Nanobody variants against a glycoprotease family protein

Target, a glycoprotease family protein from Anaplasma phagocytophilum: MKIMILNTCGAECVVALFSPGNNEFYERKSVKANHHAESLFPLIDIVLSEGGISYQNLTDIAVIIGPGSFTGLRVSLATAQGFELASSVAVHGISLLELQAYSILCASEQTEEDIVAVIESTKADFVYYQMFNNSLIPLTGVHLVPLNEVPQGKILKGSPAIALDTKSIGLYLIYKLSNRLPKTTLAPIYSRFYH

Starting nanobody, numbered sequentially along the chain: QVQLQESGGGLVQAGGSLRLSCTTSGFRQPTIFDSWFRQAPGEEREFVGAIYGSLGPTDYADSVKGRFTISRDNAKNTFYLQMNSLKTEDTAVYYCAAADPRTALSPGGLFYWGQGTQVTVSS

Predicted structure:
């Protein structure tokens, strides 16, 4: 497998190449303020060059679909879909909610409890949440609610910043494929309403 | 404690077949990087192949494609390397390696390794 990873949800444009068989990992980042599409392709060229491979050697692209900025998500999704048209690469959308749930599962000593993933929103006192069982099957859709309306009880909550690094996206994709987890719709989750 | 144990190595004639087994224990979660590597005398260790989880996908080095097959038995916590049409250049110490999601996220601790099993292919 040769996995390209695209994450343009935040302030940085992040591209990585992960070759899990020999555990090779190459990552490049760029600040993308005001220079959205201009940042992504140079980073792709750099990571492919560092990995010594061409676009035709990619087997999978993991694209973070949000929550995130409209322009950033649109660029990465369009780029991934362009590669899918030009090659046999499979494109996979991954939400920050499911990635956080994976991170919580990996760090947890308790494997029987449901998981609540929570991602901050730009709307004050509101968060995105999604519930998963302990096998990472979604129990709910993605909801944007006031923080005090997030489910409580036997639900594990977390935001381990270290566990949301770029390599974890590739590791989660492998876990998702190997366990036949439900495919995430390739539809962006835009953060908050502009205007 | 995480442990991996290879078995099934030995001497085989060229053109013959051999099946290696790797039994895993002590992982907190099902493994997701069930891999085989080999090292010939005086050579660097090289990737042979992997199965990513119980359902695949699989990956192979070009030198073994079409001859070697990796499979997994979840009930036995065991994964296998079926080696067919063996050549003298397949002579090496074969190592199994595995990681679960938790160990794969650890810095510098991605894989656990077996001690190796000798495969010798005679002409």
């Amino acid at each position: 497998m040769k996995i390209m990873i695209l994450n343009t949800c935040g302030a940085e444009c992040v591209v990585a190449l992960f070759s899990p068989g020999n555990n090779e990992f190459y990552e490049r980042k760029s600040v993308k303020a005001n220079h959205h599409a201009e940042s992504l392709f140079p980073l792709i060229d750099i990571v492919l060059s560092e990995g010594g491979i061409s676009y035709q050697n990619l087997t999978d692209i993991a694209v973070i679909i949000g929550p995130g900025s409209f322009t950033g998500l649109r660029v990465s999704l369009a780029t991934a879909q362009g590669f899918e048209l030009a090659s046999s690469v499979a494109v996979h959308g991954i939400s920050l909610l499911e990635l956080q749930a994976y991170s919580i599962l990996c760090a947890s000593e308790q494997t029987e409890e449901d998981i609540v993933a929570v991602i901050e929103s730009t709307k004050a006192d509101f968060v995105y949440y999604q519930m998963f069982n302990n096998s990472l099957i979604p129990l709910t859709g993605v909801h944007l609610v006031p923080l005090n309306e997030v489910p409580q009880g036997k639900i594990l909550k977390g935001s381990p910043a270290i566990a949301l690094d770029t390599k974890s996206i590739g590791l989660y994709l492998i876990y998702k494929l190997s366990n036949r987890l439900p495919k995430t719709t390739l539809a962006p989750i835009y953060s908050r309403f502009y205007h | 404690q995480v442990q991996l144990q290879e078995s099934g190595g030995g001497l085989v004639q060229a053109g013959g077949s051999l099946r290696l087994s790797c039994t895993t224990s002590g992982f907190r979660q099902p493994t997701i990087f069930d891999s085989w590597f080999r090292q010939a005398p005086g050579e660097e260790r090289e990737f042979v192949g992997a199965i990513y989880g119980s359902l695949g996908p699989t990956d192979y080095a070009d030198s073994v494609k079409g001859r070697f097959t990796i499979s997994r038995d979840n009930a036995k916590n065991t994964f296998y390397l079926q080696m067919n049409s063996l050549k003298t250049e397949d002579t090496a110490v074969y190592y199994c390696a595995a990681a679960d999601p938790r160990t794969a996220l650890s810095p510098g601790g991605l894989f656990y390794w077996g001690q190796g099993t000798q495969v010798t292919v005679s002409s």

Every structure and effect on binding described here was predicted by computation, not measured.

1. Leu110→Val, in the nanobody's CDR3, left predicted affinity about the same. Neither side chain made a consistent contact with the target, so shortening this hydrophobic residue apparently had little to disturb. The starting design remained the incumbent, the best design so far.

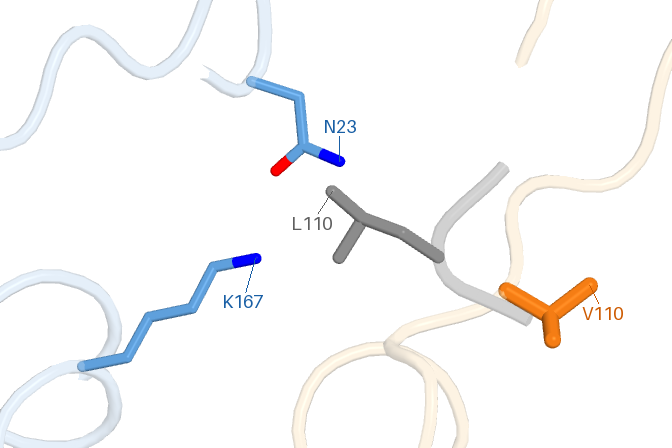
Leu110→Val near target Asn23 and Lys167, with the old side chain gray, the new one orange and target residues blue. Only one of the repeated predictions is pictured each time, with dashes for its possible hydrogen bonds; some don't hold up in repeat predictions, and the text doesn't count them.

2. Ile32→Leu, in CDR1, gave higher predicted affinity. Isoleucine had only grazed target Tyr102, Leu171, Ile174, Tyr175 and Ser178, all in helices, whereas leucine settled against Tyr175. Leucine branches farther from the backbone, which may have helped it fit against that aromatic ring. Binder Tyr52 also gained a backbone hydrogen bond to target Ser178. This candidate became the incumbent.

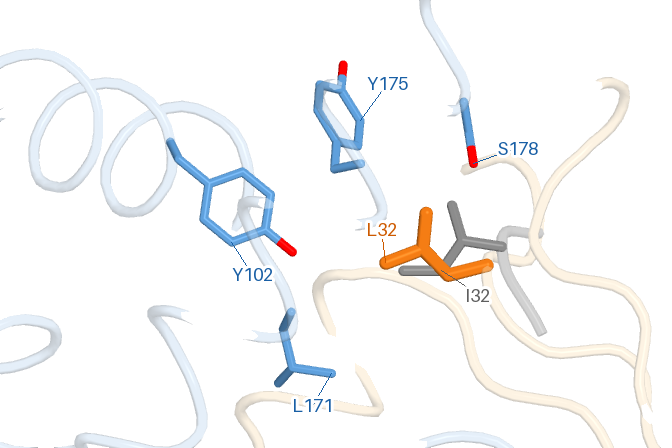
Ile32→Leu among target Tyr102, Leu171, Tyr175 and Ser178.

3. With Leu32→Gly, predicted affinity was lower. Leucine had rested on target Tyr175, but the glycine candidate could not be placed reliably on the target. Removing the side chain probably sacrificed hydrophobic contact and loosened the loop. Leu32 stayed.

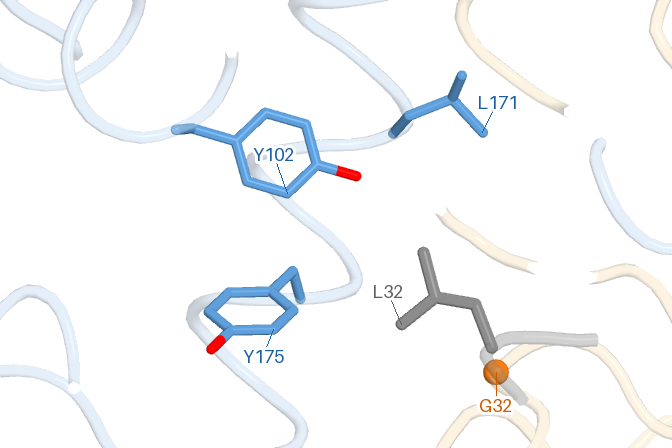
Leu32→Gly beside target Tyr102, Leu171 and Tyr175.

4. Pro101→Trp, in CDR3, made no appreciable difference to predicted affinity. Proline lay against target Tyr102 and Tyr175, and tryptophan kept those partners while reaching target Leu105 and Cys106. The added surface may have been offset elsewhere, since binder Tyr52 lost its backbone hydrogen bond to target Ser178. The mutation was not kept.

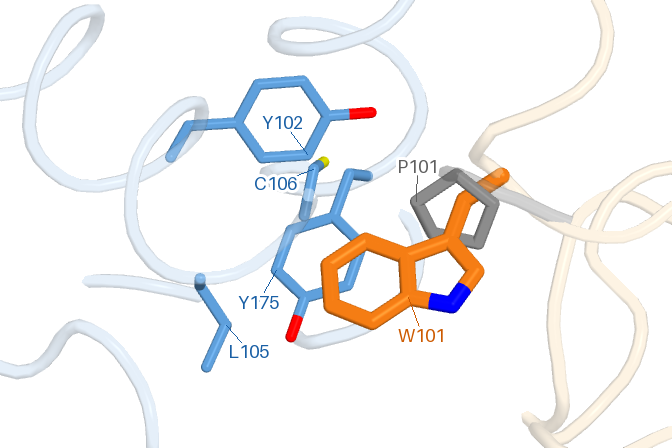
Pro101→Trp with target Tyr102, Leu105, Cys106 and Tyr175.

5. Tyr52→Arg, in CDR2, made predicted affinity much lower. Tyrosine had lain against target loop residues Met1, Pro20 and Gly21 and hydrogen-bonded to the backbone of Gly21. No dependable binding arrangement emerged with arginine, so it is only an inference that a long, positively charged side chain suited this site poorly. The incumbent stood.

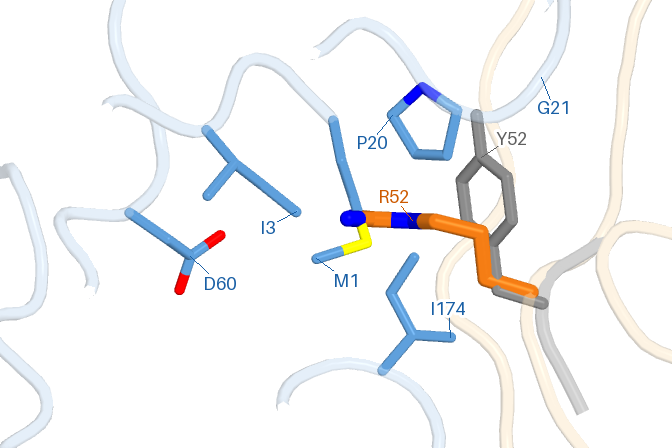
Tyr52→Arg laid onto the earlier design's pose, near target Met1, Pro20, Gly21 and Ile174.

6. After Pro107→Arg, in CDR3, predicted affinity was higher. Neither residue consistently touched the target, so direct contacts did not explain the result. Replacing rigid proline may have let the loop adjust, as binder Arg102 now met target Cys106. Binder Tyr52 also gained contact with target Ile174 while losing its backbone bond to target Ser178. The mutation was carried forward.

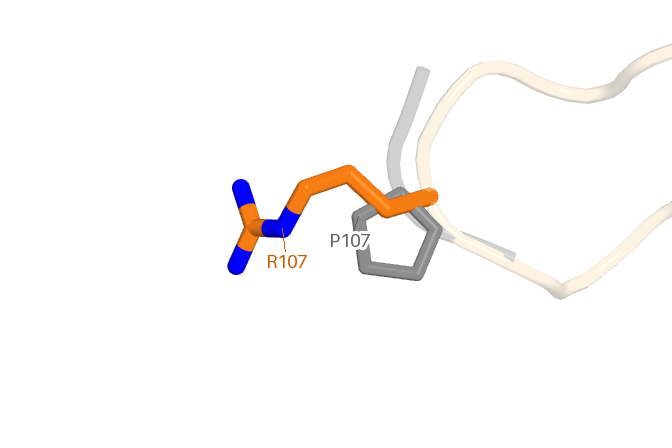
Pro107→Arg, with no target residue close enough to be drawn.

7. Ala104→Val, also in CDR3, led to much lower predicted affinity. Both side chains contacted target Leu171, but their neighbors suffered: binder Arg102 lost target Cys106, and binder Leu105 lost target Tyr102 and Ser168. The bulkier, branched valine plausibly held the loop away from these helices. Alanine was retained.

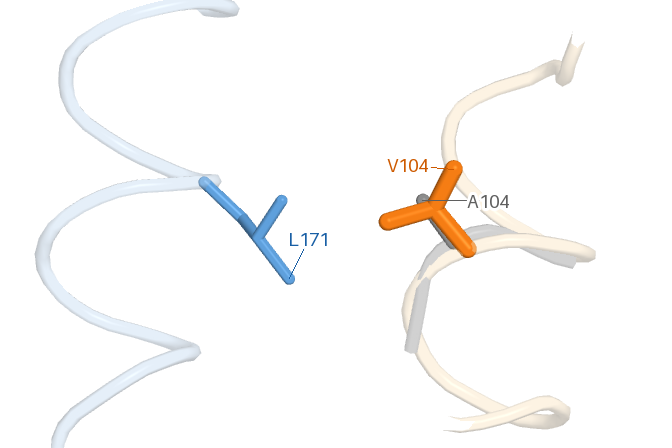
Ala104→Val next to target Leu171.

8. Tyr52→Glu left predicted affinity roughly level. Tyrosine had contacted target Met1, Pro20, Ile174 and the Gly21 backbone; glutamate instead lay against Met1 and hydrogen-bonded to its backbone. The nanobody shifted, with its Leu32 leaving target Ile174 and Tyr175 and its Ser35 bonding to the target Gly21 backbone. New polar contacts seemed to balance lost hydrophobic ones, and the incumbent was unchanged.

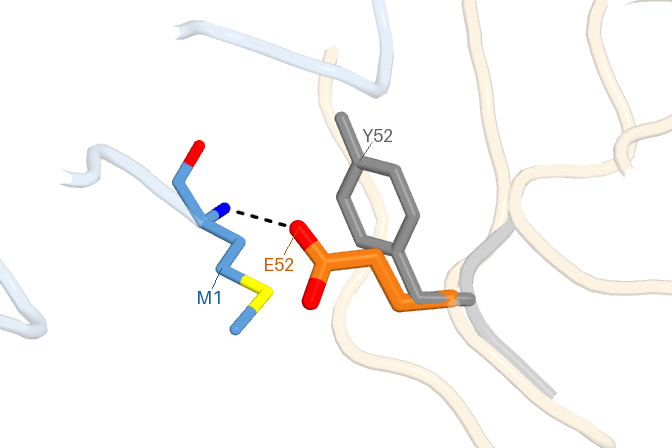
Tyr52→Glu near target Met1, with the old binder laid onto the new pose.

9. Gln29→Phe, in CDR1, produced much higher predicted affinity. Glutamine had hydrogen-bonded to the backbone of target Leu105, whereas phenylalanine pressed against that residue. Covering a hydrophobic patch was probably worth more than a bond that water could also supply. Binder Leu32 and Phe33 gained contact with target Leu171 and Gly21, respectively, although some CDR2 and CDR3 contacts lapsed. This candidate took over as the incumbent.

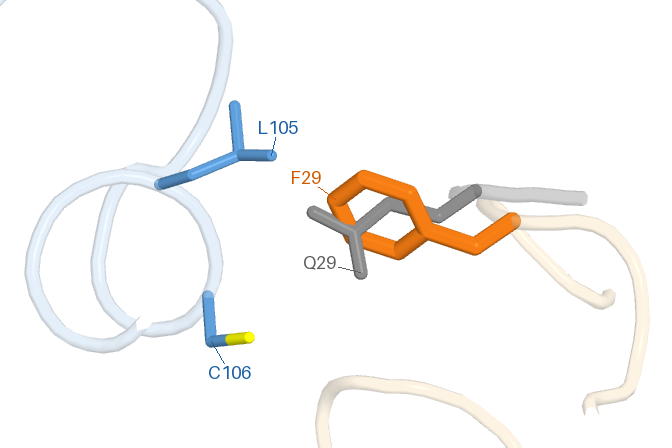
Gln29→Phe beside target Leu105 and Cys106.

10. For Arg28→Asn, in CDR1, predicted affinity was essentially unchanged. Arginine had lain along target loop residue Glu109 and bonded to its backbone, while the shorter asparagine found no lasting partner. Either that interaction contributed little or gains elsewhere, such as binder Leu55 meeting target Arg180, made up for it. Arg28 stayed.

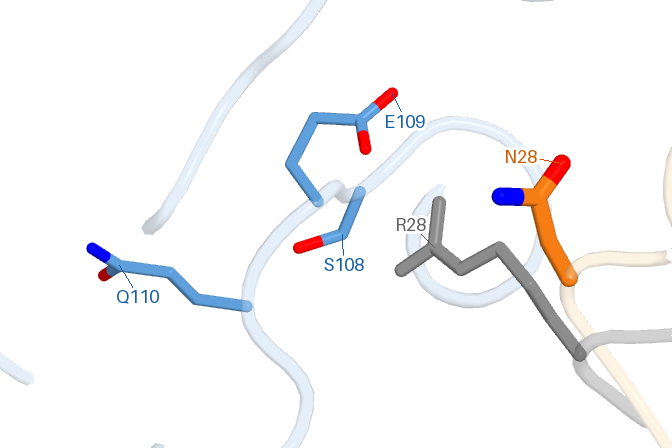
Arg28→Asn near target Ser108, Glu109 and Gln110.

11. Phe33→Ser, in CDR1, sent predicted affinity much lower. The phenyl ring had bridged the target's loop at Pro20 and Gly21 and its helix at Leu171 and Ile174. With serine, the nanobody's placement became uncertain, presumably because a small polar group could not fill that largely nonpolar space. The mutation was dropped.

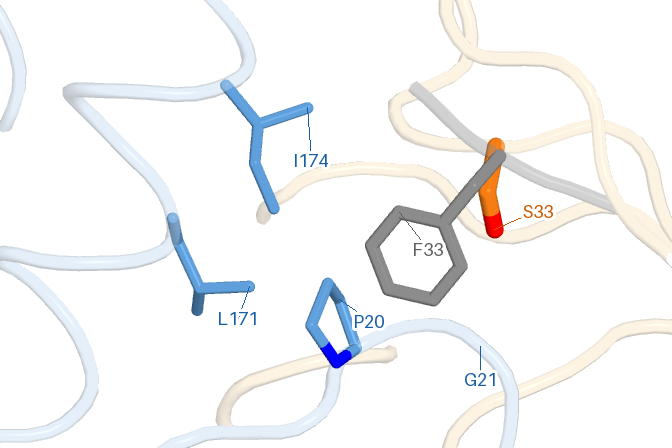
Phe33→Ser among target Pro20, Gly21, Leu171 and Ile174.

12. With Ser35→Asp, in CDR1, predicted affinity was much lower. Serine had hydrogen-bonded to the backbone of target Gly21, which aspartate only brushed, and binder Phe33 also lost contact with that glycine. A larger, charged group, unable to donate a hydrogen bond as a hydroxyl can, probably fitted this close approach badly. Serine was retained.

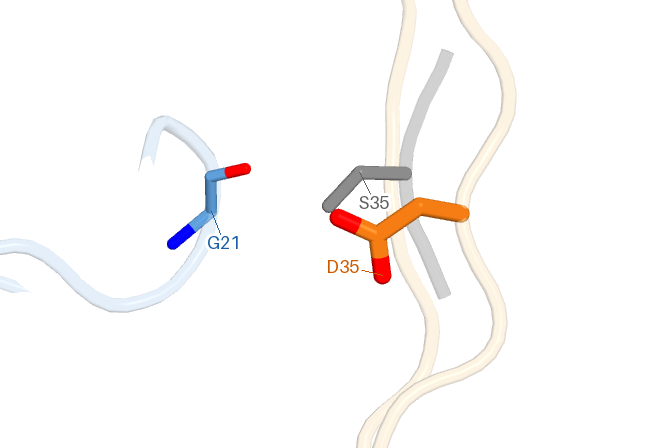
Ser35→Asp next to target Gly21.

13. Leu55→Ile, in CDR2, yielded predicted affinity similar to the incumbent's. Leucine touched target Leu177 and Ser178; isoleucine kept Leu177 and traded Ser178 for Met1. This spot appeared to accept either hydrophobic shape, and the mutation was not carried forward.

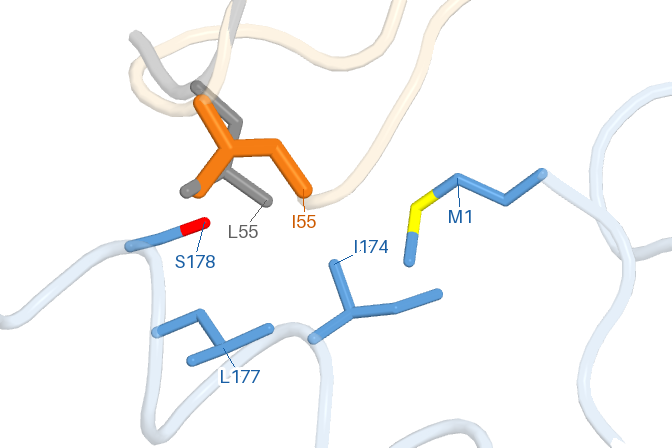
Leu55→Ile with target Met1, Ile174, Leu177 and Ser178.

14. Thr103→Ser, in CDR3, resulted in higher predicted affinity. Both residues made only glancing contact with target Leu171, but neighboring binder Ala104 gained contact with target Ser168. Removing threonine's methyl group may have let the loop sit closer to that helix. This candidate became the incumbent.

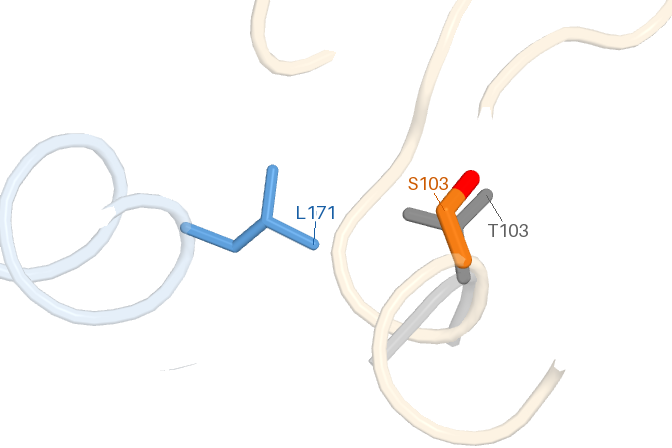
Thr103→Ser beside target Leu171.

15. Tyr52→Arg, now made in the updated incumbent, again gave much lower predicted affinity. Tyrosine had been nestled against target Met1, Pro20 and Ile174 and bonded to the Gly21 backbone, while the arginine candidate had no trustworthy placement. Because glutamate had been tolerated, arginine's length or positive charge was a likelier cause than loss of the ring alone. Tyr52 stayed.

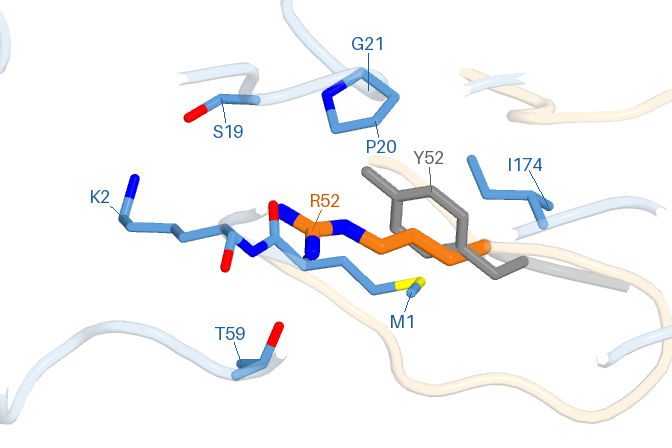
Tyr52→Arg laid onto the earlier design's pose, near target Met1, Lys2, Pro20, Gly21 and Ile174.

16. After Pro101→Arg, predicted affinity was much lower. Proline had sat against target Tyr102 and Tyr175, with a backbone hydrogen bond to Tyr102. Arginine bonded to Tyr175 and reached target Leu105 and Cys106, but gave up Tyr102. The nanobody moved, and its Phe29 lost target Leu105. Since bulky tryptophan had been tolerated earlier, charge in this hydrophobic patch seemed more damaging than size. The incumbent stood.

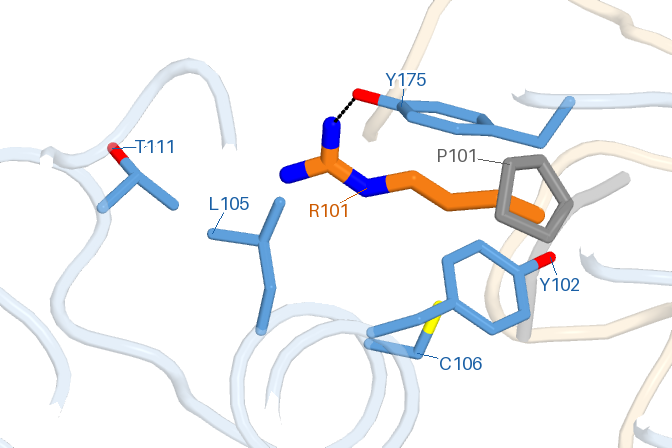
Pro101→Arg among target Tyr102, Leu105, Cys106 and Tyr175.

17. Leu32→Ile, a return to the starting residue, made predicted affinity much lower. Both isomers contacted target Leu171, Ile174 and Tyr175, so their own partners did not explain the drop. Branching next to the backbone may have disturbed CDR2, where binder Tyr52 lost target Ile174 and binder Ser54 lost its bond to the target Ser178 backbone. Leucine was kept.

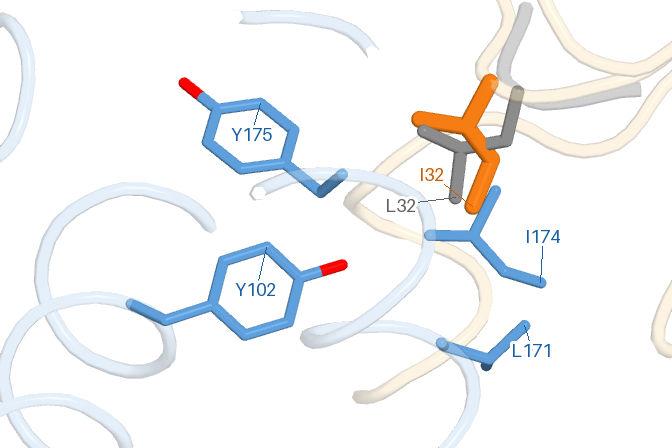
Leu32→Ile with target Tyr102, Leu171, Ile174 and Tyr175.

18. Ser35→His gave lower predicted affinity. Histidine preserved serine's hydrogen bond to the target Gly21 backbone and also leaned on that residue. However, the nanobody shifted, separating its Arg28 from target Ser108 and its Phe29 from target Leu105. As with aspartate, a larger side chain apparently could not be accommodated without cost elsewhere. The mutation was dropped.

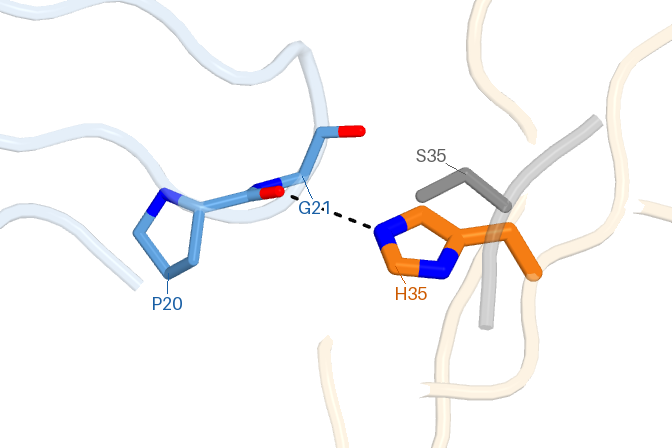
Ser35→His near target Pro20 and Gly21.

The best design overall was candidate 14, which carried Gln29→Phe, Ile32→Leu, Thr103→Ser and Pro107→Arg. Its predicted affinity was much higher than the starting design's, and its interface was modelled with confidence.

Final sequence: QVQLQESGGGLVQAGGSLRLSCTTSGFRFPTLFDSWFRQAPGEEREFVGAIYGSLGPTDYADSVKGRFTISRDNAKNTFYLQMNSLKTEDTAVYYCAAADPRSALSRGGLFYWGQGTQVTVSS

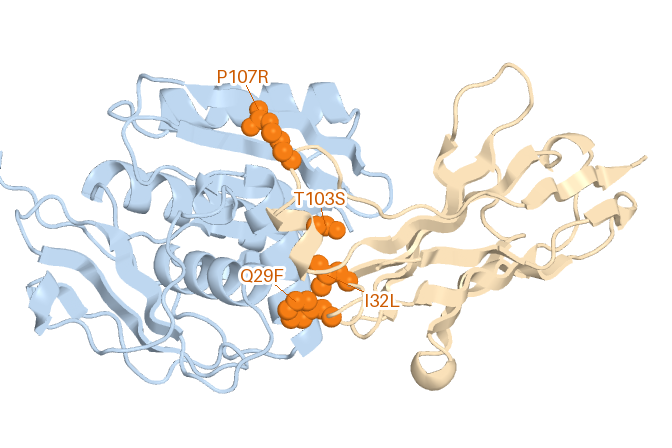
The whole final complex, with the target pale blue, the binder pale orange and side chains that differ from the start as orange spheres.

Against this target, the predictions favored a hydrophobic CDR1: phenylalanine at binder position 29 over target Leu105 and Cys106, leucine at 32 against target Leu171, Ile174 and Tyr175, and phenylalanine at 33 bridging that helix and target Pro20 and Gly21. The target Gly21 backbone was well served by hydrogen bonds from a small serine at binder position 35 and tyrosine at 52, although glutamate at 52 did about as well in a shifted pose. In CDR3, they favored proline at 101 against the target's tyrosines, with tryptophan tolerated, small residues at 103 and 104, and arginine over proline at 107, probably for indirect reasons. Binder positions 28, 55 and 110 tolerated the replacements tried.

The changes to avoid in the binder, by these predictions, were arginine at 52 or 101, isoleucine or glycine at 32, a small polar residue at 33, and added bulk at 35 or 104.